# Nanobody substitutions against a DksA/TraR C4-type zinc finger protein

The target is the bacterial zinc finger DksA/TraR C4-type domain-containing protein.

Target sequence: MSSSPSPSSDVPAVGQRLRAELAAATEHYNQLKQDHEELLVDPAVIQEDRDASAQVLAAARIAMETAAAAVARWEDGTYGRCEVCGSEIPAERLEAFPEASRCMACST

Starting nanobody, the binder: EVQLVESGGGQVETGGSLRLSCQASGSLLLFAYAAWFRQRPGKEREFVATIQVATGTATYGSSVKGRFTISRDNAKSTVYLQMNSLKPEDTAVYYCYAVNDDSESWGQGTQVTVSS

Predicted complex (target, then binder):
Amino acid sequence: MSSSPSPSSDVPAVGQRLRAELAAATEHYNQLKQDHEELLVDPAVIQEDRDASAQVLAAARIAMETAAAAVARWEDGTYGRCEVCGSEIPAERLEAFPEASRCMACST
Amino acid sequence: EVQLVESGGGQVETGGSLRLSCQASGSLLLFAYAAWFRQRPGKEREFVATIQVATGTATYGSSVKGRFTISRDNAKSTVYLQMNSLKPEDTAVYYCYAVNDDSESWGQGTQVTVSS
Repeated sequence: MSSSPSPSSDVPAVGQRLRAELAAATEHYNQLKQDHEELLVDPAVIQEDRDASAQVLAAARIAMETAAAAVARWEDGTYGRCEVCGSEIPAERLEAFPEASRCMACST
Repeated sequence: EVQLVESGGGQVETGGSLRLSCQASGSLLLFAYAAWFRQRPGKEREFVATIQVATGTATYGSSVKGRFTISRDNAKSTVYLQMNSLKPEDTAVYYCYAVNDDSESWGQGTQVTVSS
């Protein structure tokens, strides 16, 4: 008897989640980049505000790049394996951090 | 090392609500994700929810979806879990977890008890 699909058994959900997270991170980065560029050209803005904006933008860039790398690992079939040692990445780590590329033993 | 401290746990009746907080000792922006896990009596620790720190995008475990909401305030270095429509099976120790490729940190946990 073939089973019907259901939301709880949708096997492609990981790839869909990864692509959705990449799209969200990219949109967020682009918005913050635009905001930062506006601060750079405003002579009334103080250096502390520019520095704070730059830090937030840098974090958003890293998030976007990390999400892109996770999509690439999903597409090439290496998702869930540590890129250093090849061991399975622990399930709790991947549930919280779907873009994880290393196990904790190799993260130092 | 970044420390995580949970608060907001306690006792509540079935159908009630609680809001958990998790204060990080440093910037949440050092992490890619912050999450909540829980350990129910006699069970293995299980995933509840995660939020991407940069974007605010959230994902939920199936047993809590629609009832719990994870959020974060990067300026306050705080992660929240709003728990609504609580059931006795939500009774657990709730743990905050923060993670990136280089590190992970766990809180000590806060007890939530839902009475029938």

Every structure here is computed, and every change in binding is a prediction rather than a measurement; residues are numbered sequentially along each chain.

## Val99Glu, Ser103Thr and Glu104Asp

Suppose these three CDR3 substitutions were present in the starting nanobody, the first parent sequence. There, Val99 packs against the target's Phe97, Ser103 lies loosely near Arg93 and Met104, and Glu104 forms a salt bridge with Arg93 while resting on Met104. Would this mutant become a poorer binder of the target?

Yes, a much poorer one, by prediction, so the parent sequence is kept. The model cannot place the mutant reliably, and no new contacts can be read. One plausible reason is that Val99Glu puts a charge where a greasy side chain met an aromatic ring, but the three changes are not separated.

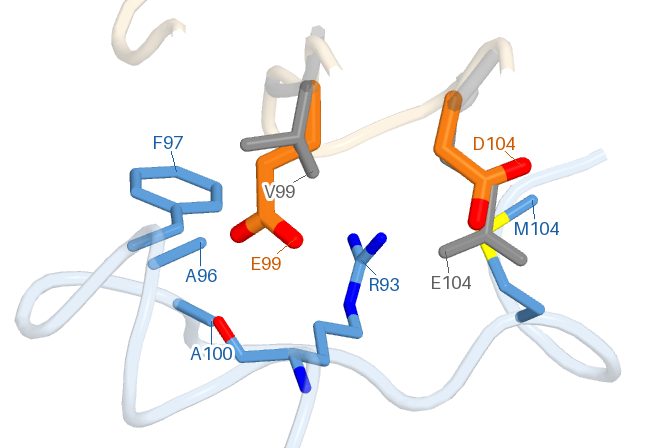
Close-up of Val99Glu and Glu104Asp laid onto the earlier design's pose, with old side chains gray, new ones orange and target residues, including Arg93, Phe97 and Met104, blue. Only one of the repeated predictions is pictured each time, with dashes for its possible hydrogen bonds; the text follows the consensus of the predictions, so the two can differ.

## Thr50Tyr, Ala54Arg and Thr59Arg

All three positions are in CDR2. In the parent sequence, Thr50's side chain hydrogen-bonds to the backbone of the target's Ala96 and packs on that residue, Ala54's backbone hydrogen-bonds to His28, and Thr59 both hydrogen-bonds to and packs on Arg17. How would you characterise the impact of the three substitutions on the bound state?

The bound state is predicted to be destabilised, and the parent sequence stays. Tyr50 now hydrogen-bonds to Glu21 and packs on Ala96 and Pro98, while Arg54 leans on Ala59. Arg59 sits against Arg17, and two positive charges so close probably repel. Ala32 also loses its packing on Phe97, so the blame cannot be assigned to one change.

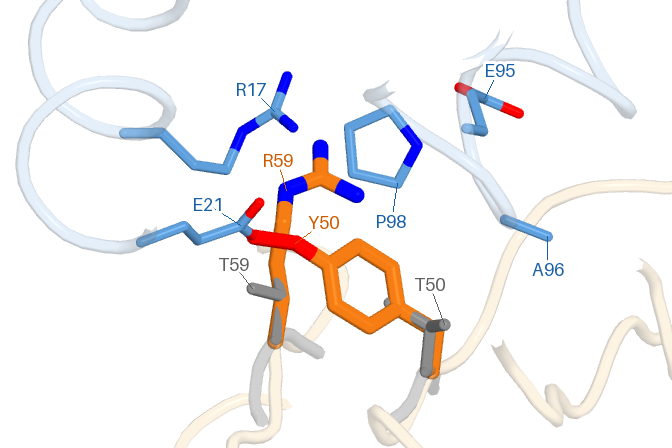
Close-up of Thr50Tyr and Thr59Arg, with target residues Arg17, Glu21, Ala96 and Pro98 among those drawn.

## Ser103Asn

Ser103, in CDR3, makes only slight contact with the target's Arg93 and Met104. Would one anticipate the Ser103Asn mutant to bind the target less well than the parent sequence?

No, comparable binding is predicted, and the parent sequence is left unchanged. Asn103 touches the same two residues just as lightly. Exchanging one small polar side chain for another probably matters little where contact is so thin.

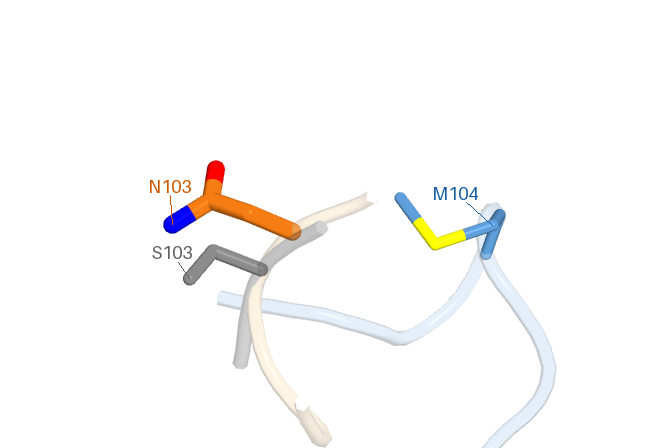
Close-up of Ser103Asn beside the target's Met104.

## Leu29Phe, Tyr33Asp and Asn100Tyr

Suppose two CDR1 substitutions and one in CDR3 were present together. Leu29 packs on the target's Ala59. Tyr33 hydrogen-bonds to Glu21 and Glu99 and packs across Ala96, Phe97, Pro98 and Glu99. Asn100 hydrogen-bonds to Arg93 through its backbone. Would this mutant become a poorer binder?

Yes, a far poorer one is predicted, and the parent sequence remains. No trustworthy placement emerges, so the new contacts are unknown. Tyr33Asp is a likely contributor, since it brings a negative charge towards two target glutamates, though the trio does not isolate it.

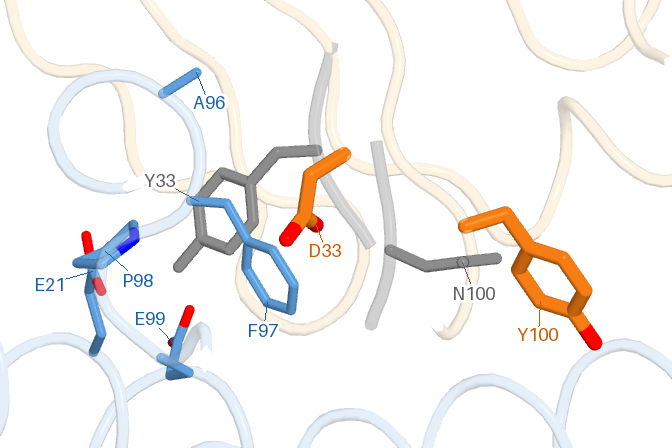
Close-up of Tyr33Asp and Asn100Tyr laid onto the earlier design's pose, with Glu21, Phe97, Pro98 and Glu99 of the target among the residues drawn.

## Tyr33Glu

Here Tyr33 of CDR1 changes alone. It hydrogen-bonds to the target's Glu21 and Glu99 and packs on Ala96, Phe97, Pro98 and Glu99. How would you characterise the impact of Tyr33Glu on the bound state?

The bound state is predicted to be severely destabilised, and the parent sequence is retained. Again the model gives no dependable pose. The substitution removes an aromatic ring and adds a negative charge near two glutamates, which probably accounts for much of the loss.

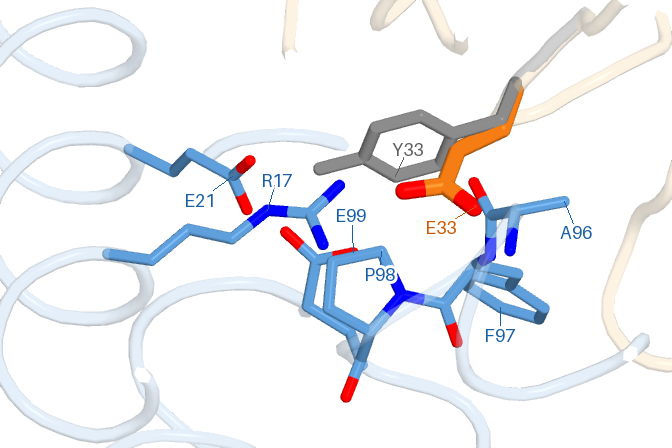
Close-up of Tyr33Glu laid onto the earlier design's pose, with Glu21, Phe97, Pro98 and Glu99 of the target among the residues drawn.

## Ala54Asn

Ala54, in CDR2, offers its backbone to a hydrogen bond with the target's His28. Would one anticipate the Ala54Asn mutant to bind the target less well than the parent sequence?

No; better binding is predicted, and the mutant becomes the new parent sequence. Yet the listed contacts do not explain the gain: the backbone hydrogen bond is no longer seen, and Asn54 only grazes His28.

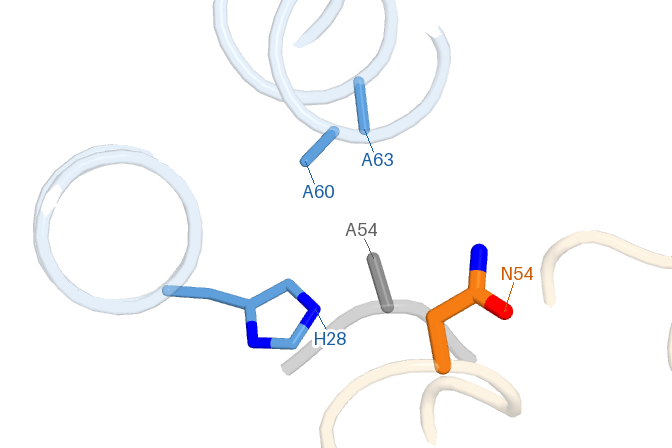
Close-up of Ala54Asn near the target's His28, Ala60 and Ala63.

## Tyr33Glu, with Asn54 in place

Suppose Tyr33Glu were present in the parent sequence that now carries Asn54. Tyr33 still hydrogen-bonds to the target's Glu21 and Glu99 and packs on Ala96, Phe97, Pro98 and Glu99. Would this mutant become a poorer binder?

Yes, a much poorer one, according to the prediction, and the parent sequence stands. This time the complex can be read: Glu33 keeps packing on Ala96 and Phe97 but loses both hydrogen bonds and the contacts with Pro98 and Glu99. Repulsion between acidic side chains is a likely reason.

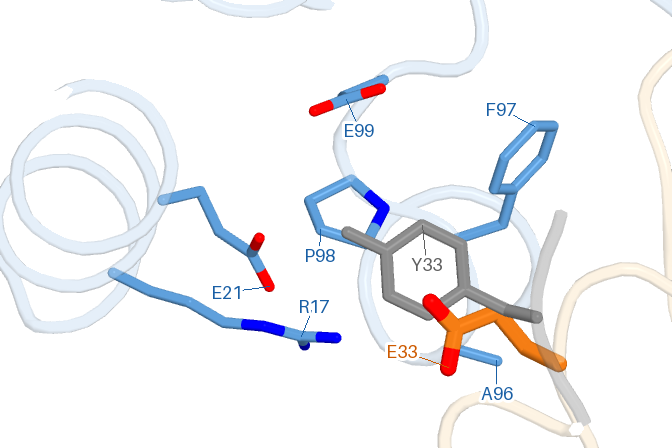
Close-up of Tyr33Glu in the Asn54 background, with Glu21, Ala96, Phe97 and Glu99 of the target among the residues drawn.

## Thr50Leu, Asn100Val and Ser103Tyr

Thr50 of CDR2 hydrogen-bonds through its side chain to the target's Ala96 backbone and packs on Ala96. In CDR3, Asn100's backbone hydrogen-bonds to Arg93, and Ser103 brushes Arg93 and Met104. How would you characterise the impact of the three substitutions on the bound state?

The bound state is predicted to be strongly destabilised; the parent sequence is not replaced. The pose is too uncertain to show what the new residues touch. Leucine cannot make threonine's side-chain hydrogen bond, which may contribute, but the three effects remain entangled.

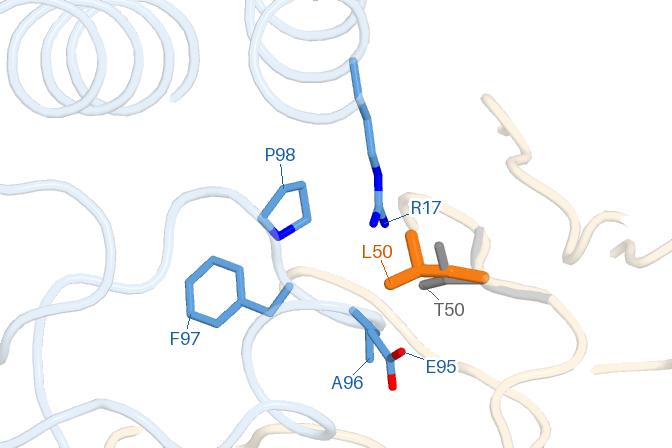
Close-up of Thr50Leu laid onto the earlier design's pose, with Arg17, Glu95, Ala96 and Phe97 of the target among the residues drawn.

## Asn100Trp

Asn100, in CDR3, hydrogen-bonds to the target's Arg93 through its backbone. Would one anticipate the Asn100Trp mutant to bind the target less well than the parent sequence?

Yes, the prediction is for weaker binding, so the parent sequence holds. Trp100 loses the backbone hydrogen bond and makes only faint contact with Arg93 and Phe97. The bulk of tryptophan probably fits poorly here, bringing no firm packing in return.

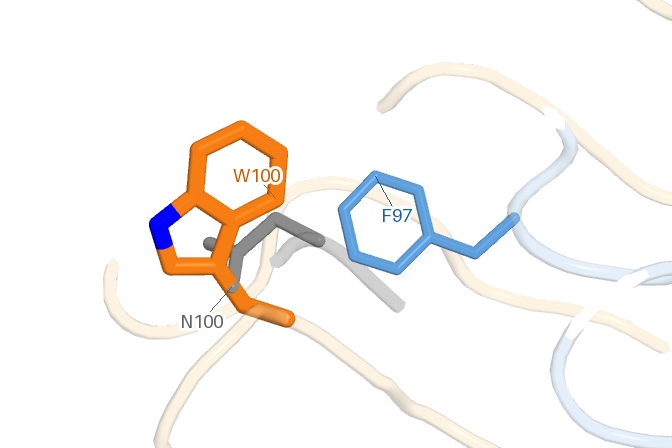
Close-up of Asn100Trp near the target's Phe97.

## Tyr97Arg, Asn100His and Ser103Thr

Suppose these three CDR3 substitutions were present. Tyr97 packs on the target's Ala96, Asn100's backbone hydrogen-bonds to Arg93, and Ser103 has slight contact with Arg93 and Met104. Would this mutant become a poorer binder?

No, about as good as before, the prediction says, and the parent sequence carries on. Arg97 still packs on Ala96 and its side chain hydrogen-bonds to Glu92's backbone. His100 merely skims Arg93 and Phe97, and Thr103 has no steady contact. Elsewhere, Gln52, Thr55 and Thr57 engage Glu21 while Trp106 leaves Glu92, so gains and losses may roughly cancel.

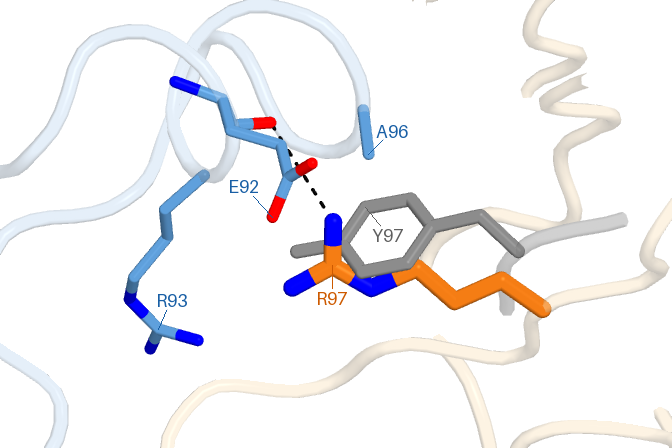
Close-up of Tyr97Arg with the target's Glu92, Arg93 and Ala96.

## Thr50Tyr, Thr59Tyr and Asn100Ile

In CDR2, Thr50's side chain hydrogen-bonds to the target's Ala96 backbone and packs on Ala96, while Thr59 packs on Arg17. In CDR3, Asn100's backbone hydrogen-bonds to Arg93. How would you characterise the impact of these three substitutions on the bound state?

The bound state is predicted to be greatly destabilised, and the parent sequence persists. With no reliable pose, the contacts offer no explanation. Two added aromatic rings may simply be too bulky, but that is a guess about a combined change.

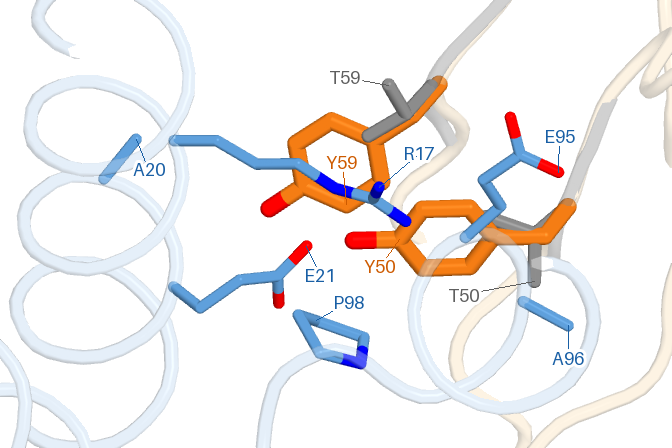
Close-up of Thr50Tyr and Thr59Tyr laid onto the earlier design's pose, with Arg17, Glu21, Ala96 and Pro98 of the target among the residues drawn.

## Tyr33Met

Tyr33 of CDR1 hydrogen-bonds to the target's Glu21 and Glu99 and packs on Ala96, Phe97, Pro98 and Glu99. Would one anticipate the Tyr33Met mutant to bind the target less well than the parent sequence?

Yes, much weaker binding is predicted, and the parent sequence is kept. Met33 still packs on Ala96 and Phe97, but both hydrogen bonds vanish, as does the salt bridge between the binder's Arg45 and the target's Glu92. Grease alone probably cannot replace tyrosine's mix of ring and hydroxyl.

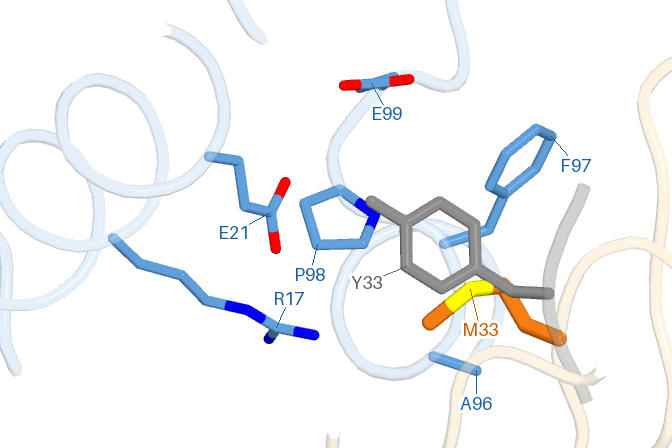
Close-up of Tyr33Met, with Glu21, Phe97, Pro98 and Glu99 of the target among the residues drawn.

## Asp101Ile

Suppose Asp101Ile were present in CDR3. Asp101 has a salt bridge with the target's Arg93, side-chain hydrogen bonds to Ser101 and to the backbone of Ser101 and Arg102, backbone hydrogen bonds to Arg93 and Ser107, and packing on Phe97. Would this mutant become a poorer binder?

Yes, a poorer one is predicted, and the parent sequence remains in use. Ile101 keeps the backbone hydrogen bonds and the packing, and Asp102 newly packs on Ser107. The salt bridge and side-chain hydrogen bonds disappear, as expected when an uncharged, nonpolar residue replaces an acid.

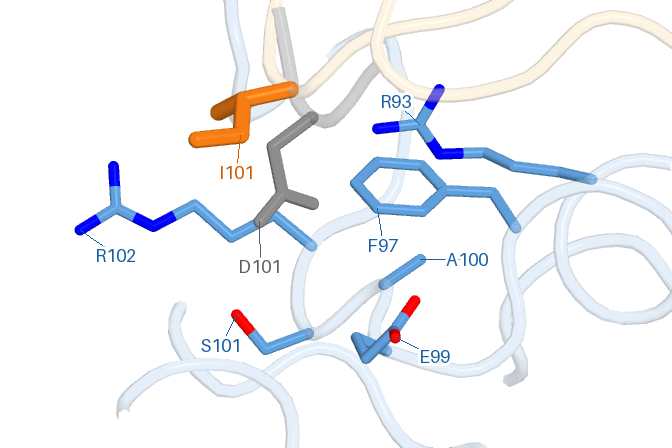
Close-up of Asp101Ile, with Arg93, Phe97, Ser101 and Arg102 of the target among the residues drawn.

## Tyr33Gly

Tyr33 in CDR1 is now cut back to glycine. The tyrosine hydrogen-bonds to the target's Glu21 and Glu99 and packs on Ala96, Phe97, Pro98 and Glu99. How would you characterise the impact of Tyr33Gly on the bound state?

The bound state is predicted to be heavily destabilised, leaving the parent sequence in place. Gly33 has only a trace of contact with Ala96, and Phe37 no longer packs there. New packing by Gln52 on Glu21 and Thr55 on Ala24 does not compensate, probably because glycine has no side chain to fill the space.

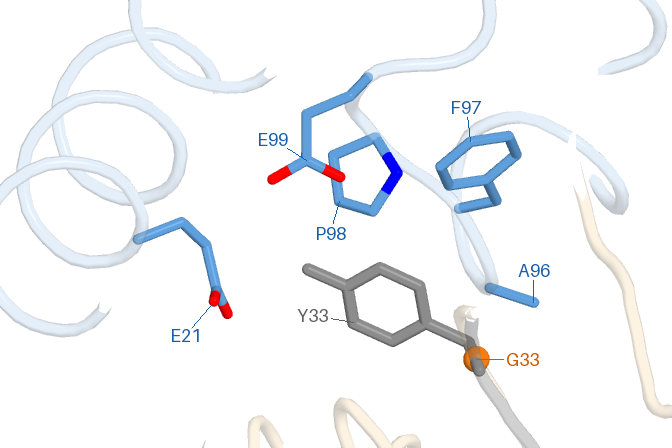
Close-up of Tyr33Gly with the target's Glu21, Ala96, Phe97, Pro98 and Glu99.

## Tyr33Met, Gln52Thr and Asn100Gln

Tyr33 of CDR1 hydrogen-bonds to the target's Glu21 and Glu99 and packs on Ala96, Phe97, Pro98 and Glu99. Gln52 of CDR2 grazes Glu21, and Asn100 of CDR3 hydrogen-bonds to Arg93 through its backbone. Would one anticipate the triple mutant to bind the target less well than the parent sequence?

Yes, far weaker binding is predicted, and the parent sequence continues. Met33 packs only on Phe97, and Gln100 just skims Arg93 and Phe97. Thr52 does gain a hydrogen bond to Glu21, and Tyr97 one to Arg93, but Asp101 loses its backbone bond to Arg93. Losing Tyr33 probably dominates, as Tyr33Met alone is also predicted to be much weaker.

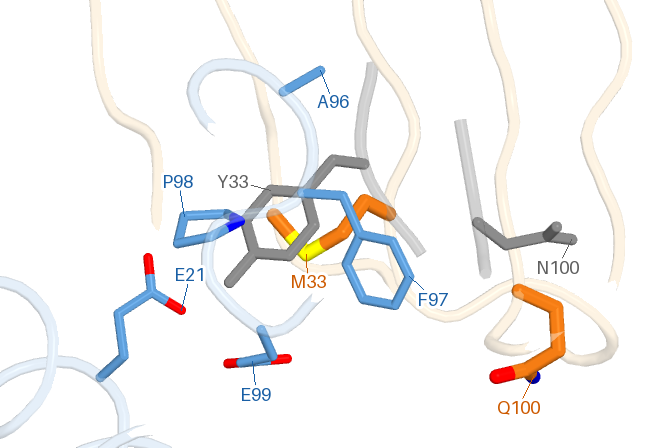
Close-up of Tyr33Met and Asn100Gln with the target's Glu21, Ala96, Phe97, Pro98 and Glu99.

## Thr57Asp, Ser103Asn and Glu104Asp

Suppose one CDR2 and two CDR3 substitutions were present. Thr57 lies lightly against the target's Glu21 and Ala24, Ser103 lightly against Arg93 and Met104, and Glu104 has a salt bridge with Arg93 and packs on Met104. Would this mutant become a poorer binder?

Yes, a poorer one is predicted, so the parent sequence is unchanged. Asp57 finds no steady contact, Asn103 behaves like Ser103, and Asp104 still packs on Met104 but without the salt bridge. The shorter acid may not reach Arg93 well, though Thr57Asp could also contribute.

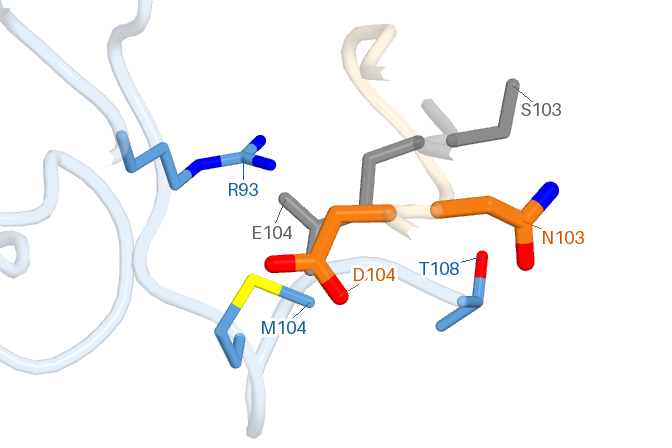
Close-up of Ser103Asn and Glu104Asp with the target's Arg93, Met104 and Thr108.

## Gln52Asn

Gln52, in CDR2, has only marginal contact with the target's Glu21. How would you characterise the impact of Gln52Asn on the bound state?

The bound state is predicted to be stabilised, and this mutant becomes the parent sequence. Asn52 hydrogen-bonds to Glu21, and nearby Thr55 now packs on Ala24. The shorter amide probably suits a polar contact with this acidic residue better.

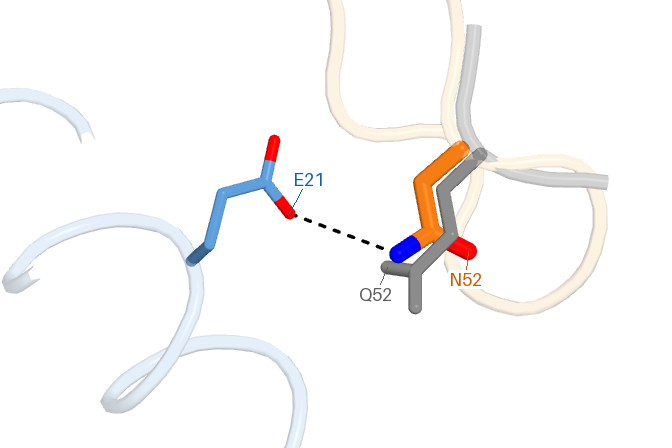
Close-up of Gln52Asn beside the target's Glu21.

## Tyr33Asp

With Asn52 and Asn54 present, Tyr33 of CDR1 hydrogen-bonds to the target's Glu21 and Glu99 and packs on both, as well as on Ala96, Phe97 and Pro98. Would one anticipate the Tyr33Asp mutant to bind the target less well than the parent sequence?

Yes, weaker binding is predicted, and the parent sequence is retained. Asp33 has only faint contact with Ala96 and Phe97. Ala35 gains packing on Ala96, and Tyr97 and Val99 on Arg93, but a small acid facing glutamates probably costs more.

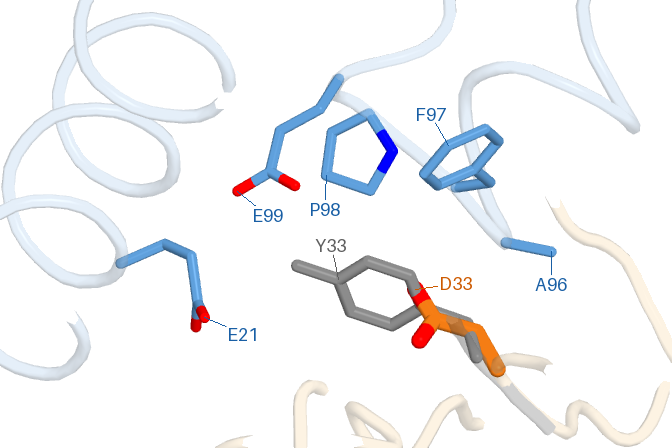
Close-up of Tyr33Asp with the target's Glu21, Ala96, Phe97, Pro98 and Glu99.

## Ala34Val, Asn54Val and Asp102Tyr

Suppose these substitutions, in CDR1, CDR2 and CDR3 respectively, were present together. Ala34 has no steady contact with the target, Asn54 grazes His28, and Asp102 has a salt bridge with Arg102. Would this mutant become a poorer binder?

No, a better one is predicted, and it replaces the parent sequence. Val54 packs on Ala63 and its backbone hydrogen-bonds to His28. Val34 still touches nothing steadily, and Tyr102 exchanges the salt bridge for light contact with Arg93, Arg102, Ser107 and Thr108. Val54's nonpolar packing may help, but the gain belongs to the trio.

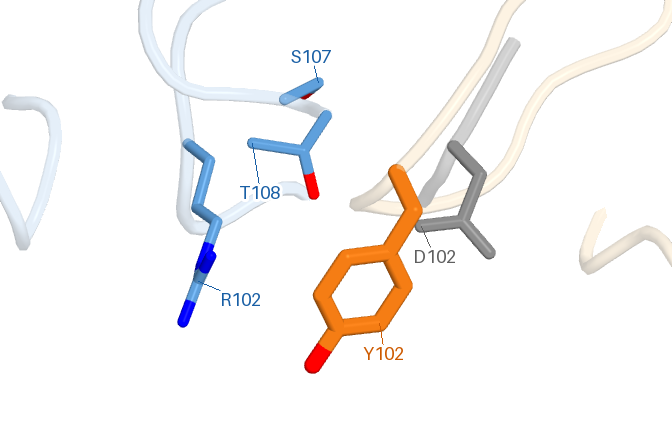
Close-up of Asp102Tyr with the target's Arg102, Ser107 and Thr108.

## The best design

The last mutant is the overall best, with Val34, Asn52, Val54 and Tyr102 distinguishing it from the starting nanobody. It is predicted to bind far better than that start.

Final nanobody: EVQLVESGGGQVETGGSLRLSCQASGSLLLFAYVAWFRQRPGKEREFVATINVVTGTATYGSSVKGRFTISRDNAKSTVYLQMNSLKPEDTAVYYCYAVNDYSESWGQGTQVTVSS

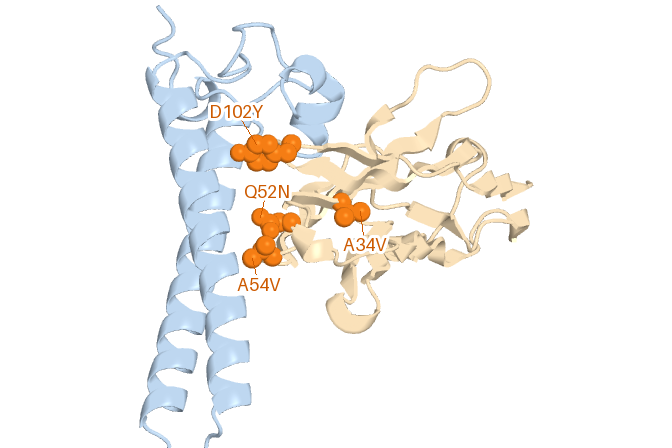
The whole final complex, with the target pale blue, the binder pale orange and the side chains that differ from the start shown as orange spheres.

## What does this target want from a binder?

The predictions most clearly favor tyrosine at binder position 33. Its ring and hydroxyl meet the target's Glu21, Glu99 and the Ala96 to Pro98 stretch; glutamate, aspartate, methionine and glycine are each predicted to be weaker there. Acidic residues facing those glutamates are best avoided.

At position 101, the predictions favor keeping aspartate, whose acid serves Arg93, Ser101 and Arg102, though isoleucine is the only alternative tried. At 52, asparagine is favored for its hydrogen bond to Glu21. Position 54 accepts asparagine and, in company, valine; arginine appears only in a trio predicted to be weaker.

Asparagine remains the cautious choice at 100: tryptophan alone is predicted to be weaker, while histidine appears in a trio that holds steady. Keeping Thr50, Thr59 and Glu104 is also prudent, although their replacements were never tested alone. Placing arginine at 59, beside Arg17, looks risky because like charges repel.

Position 103 seems tolerant of asparagine. Tyrosine at 102 and valine at 34 belong to the best design, but their separate contributions remain unknown.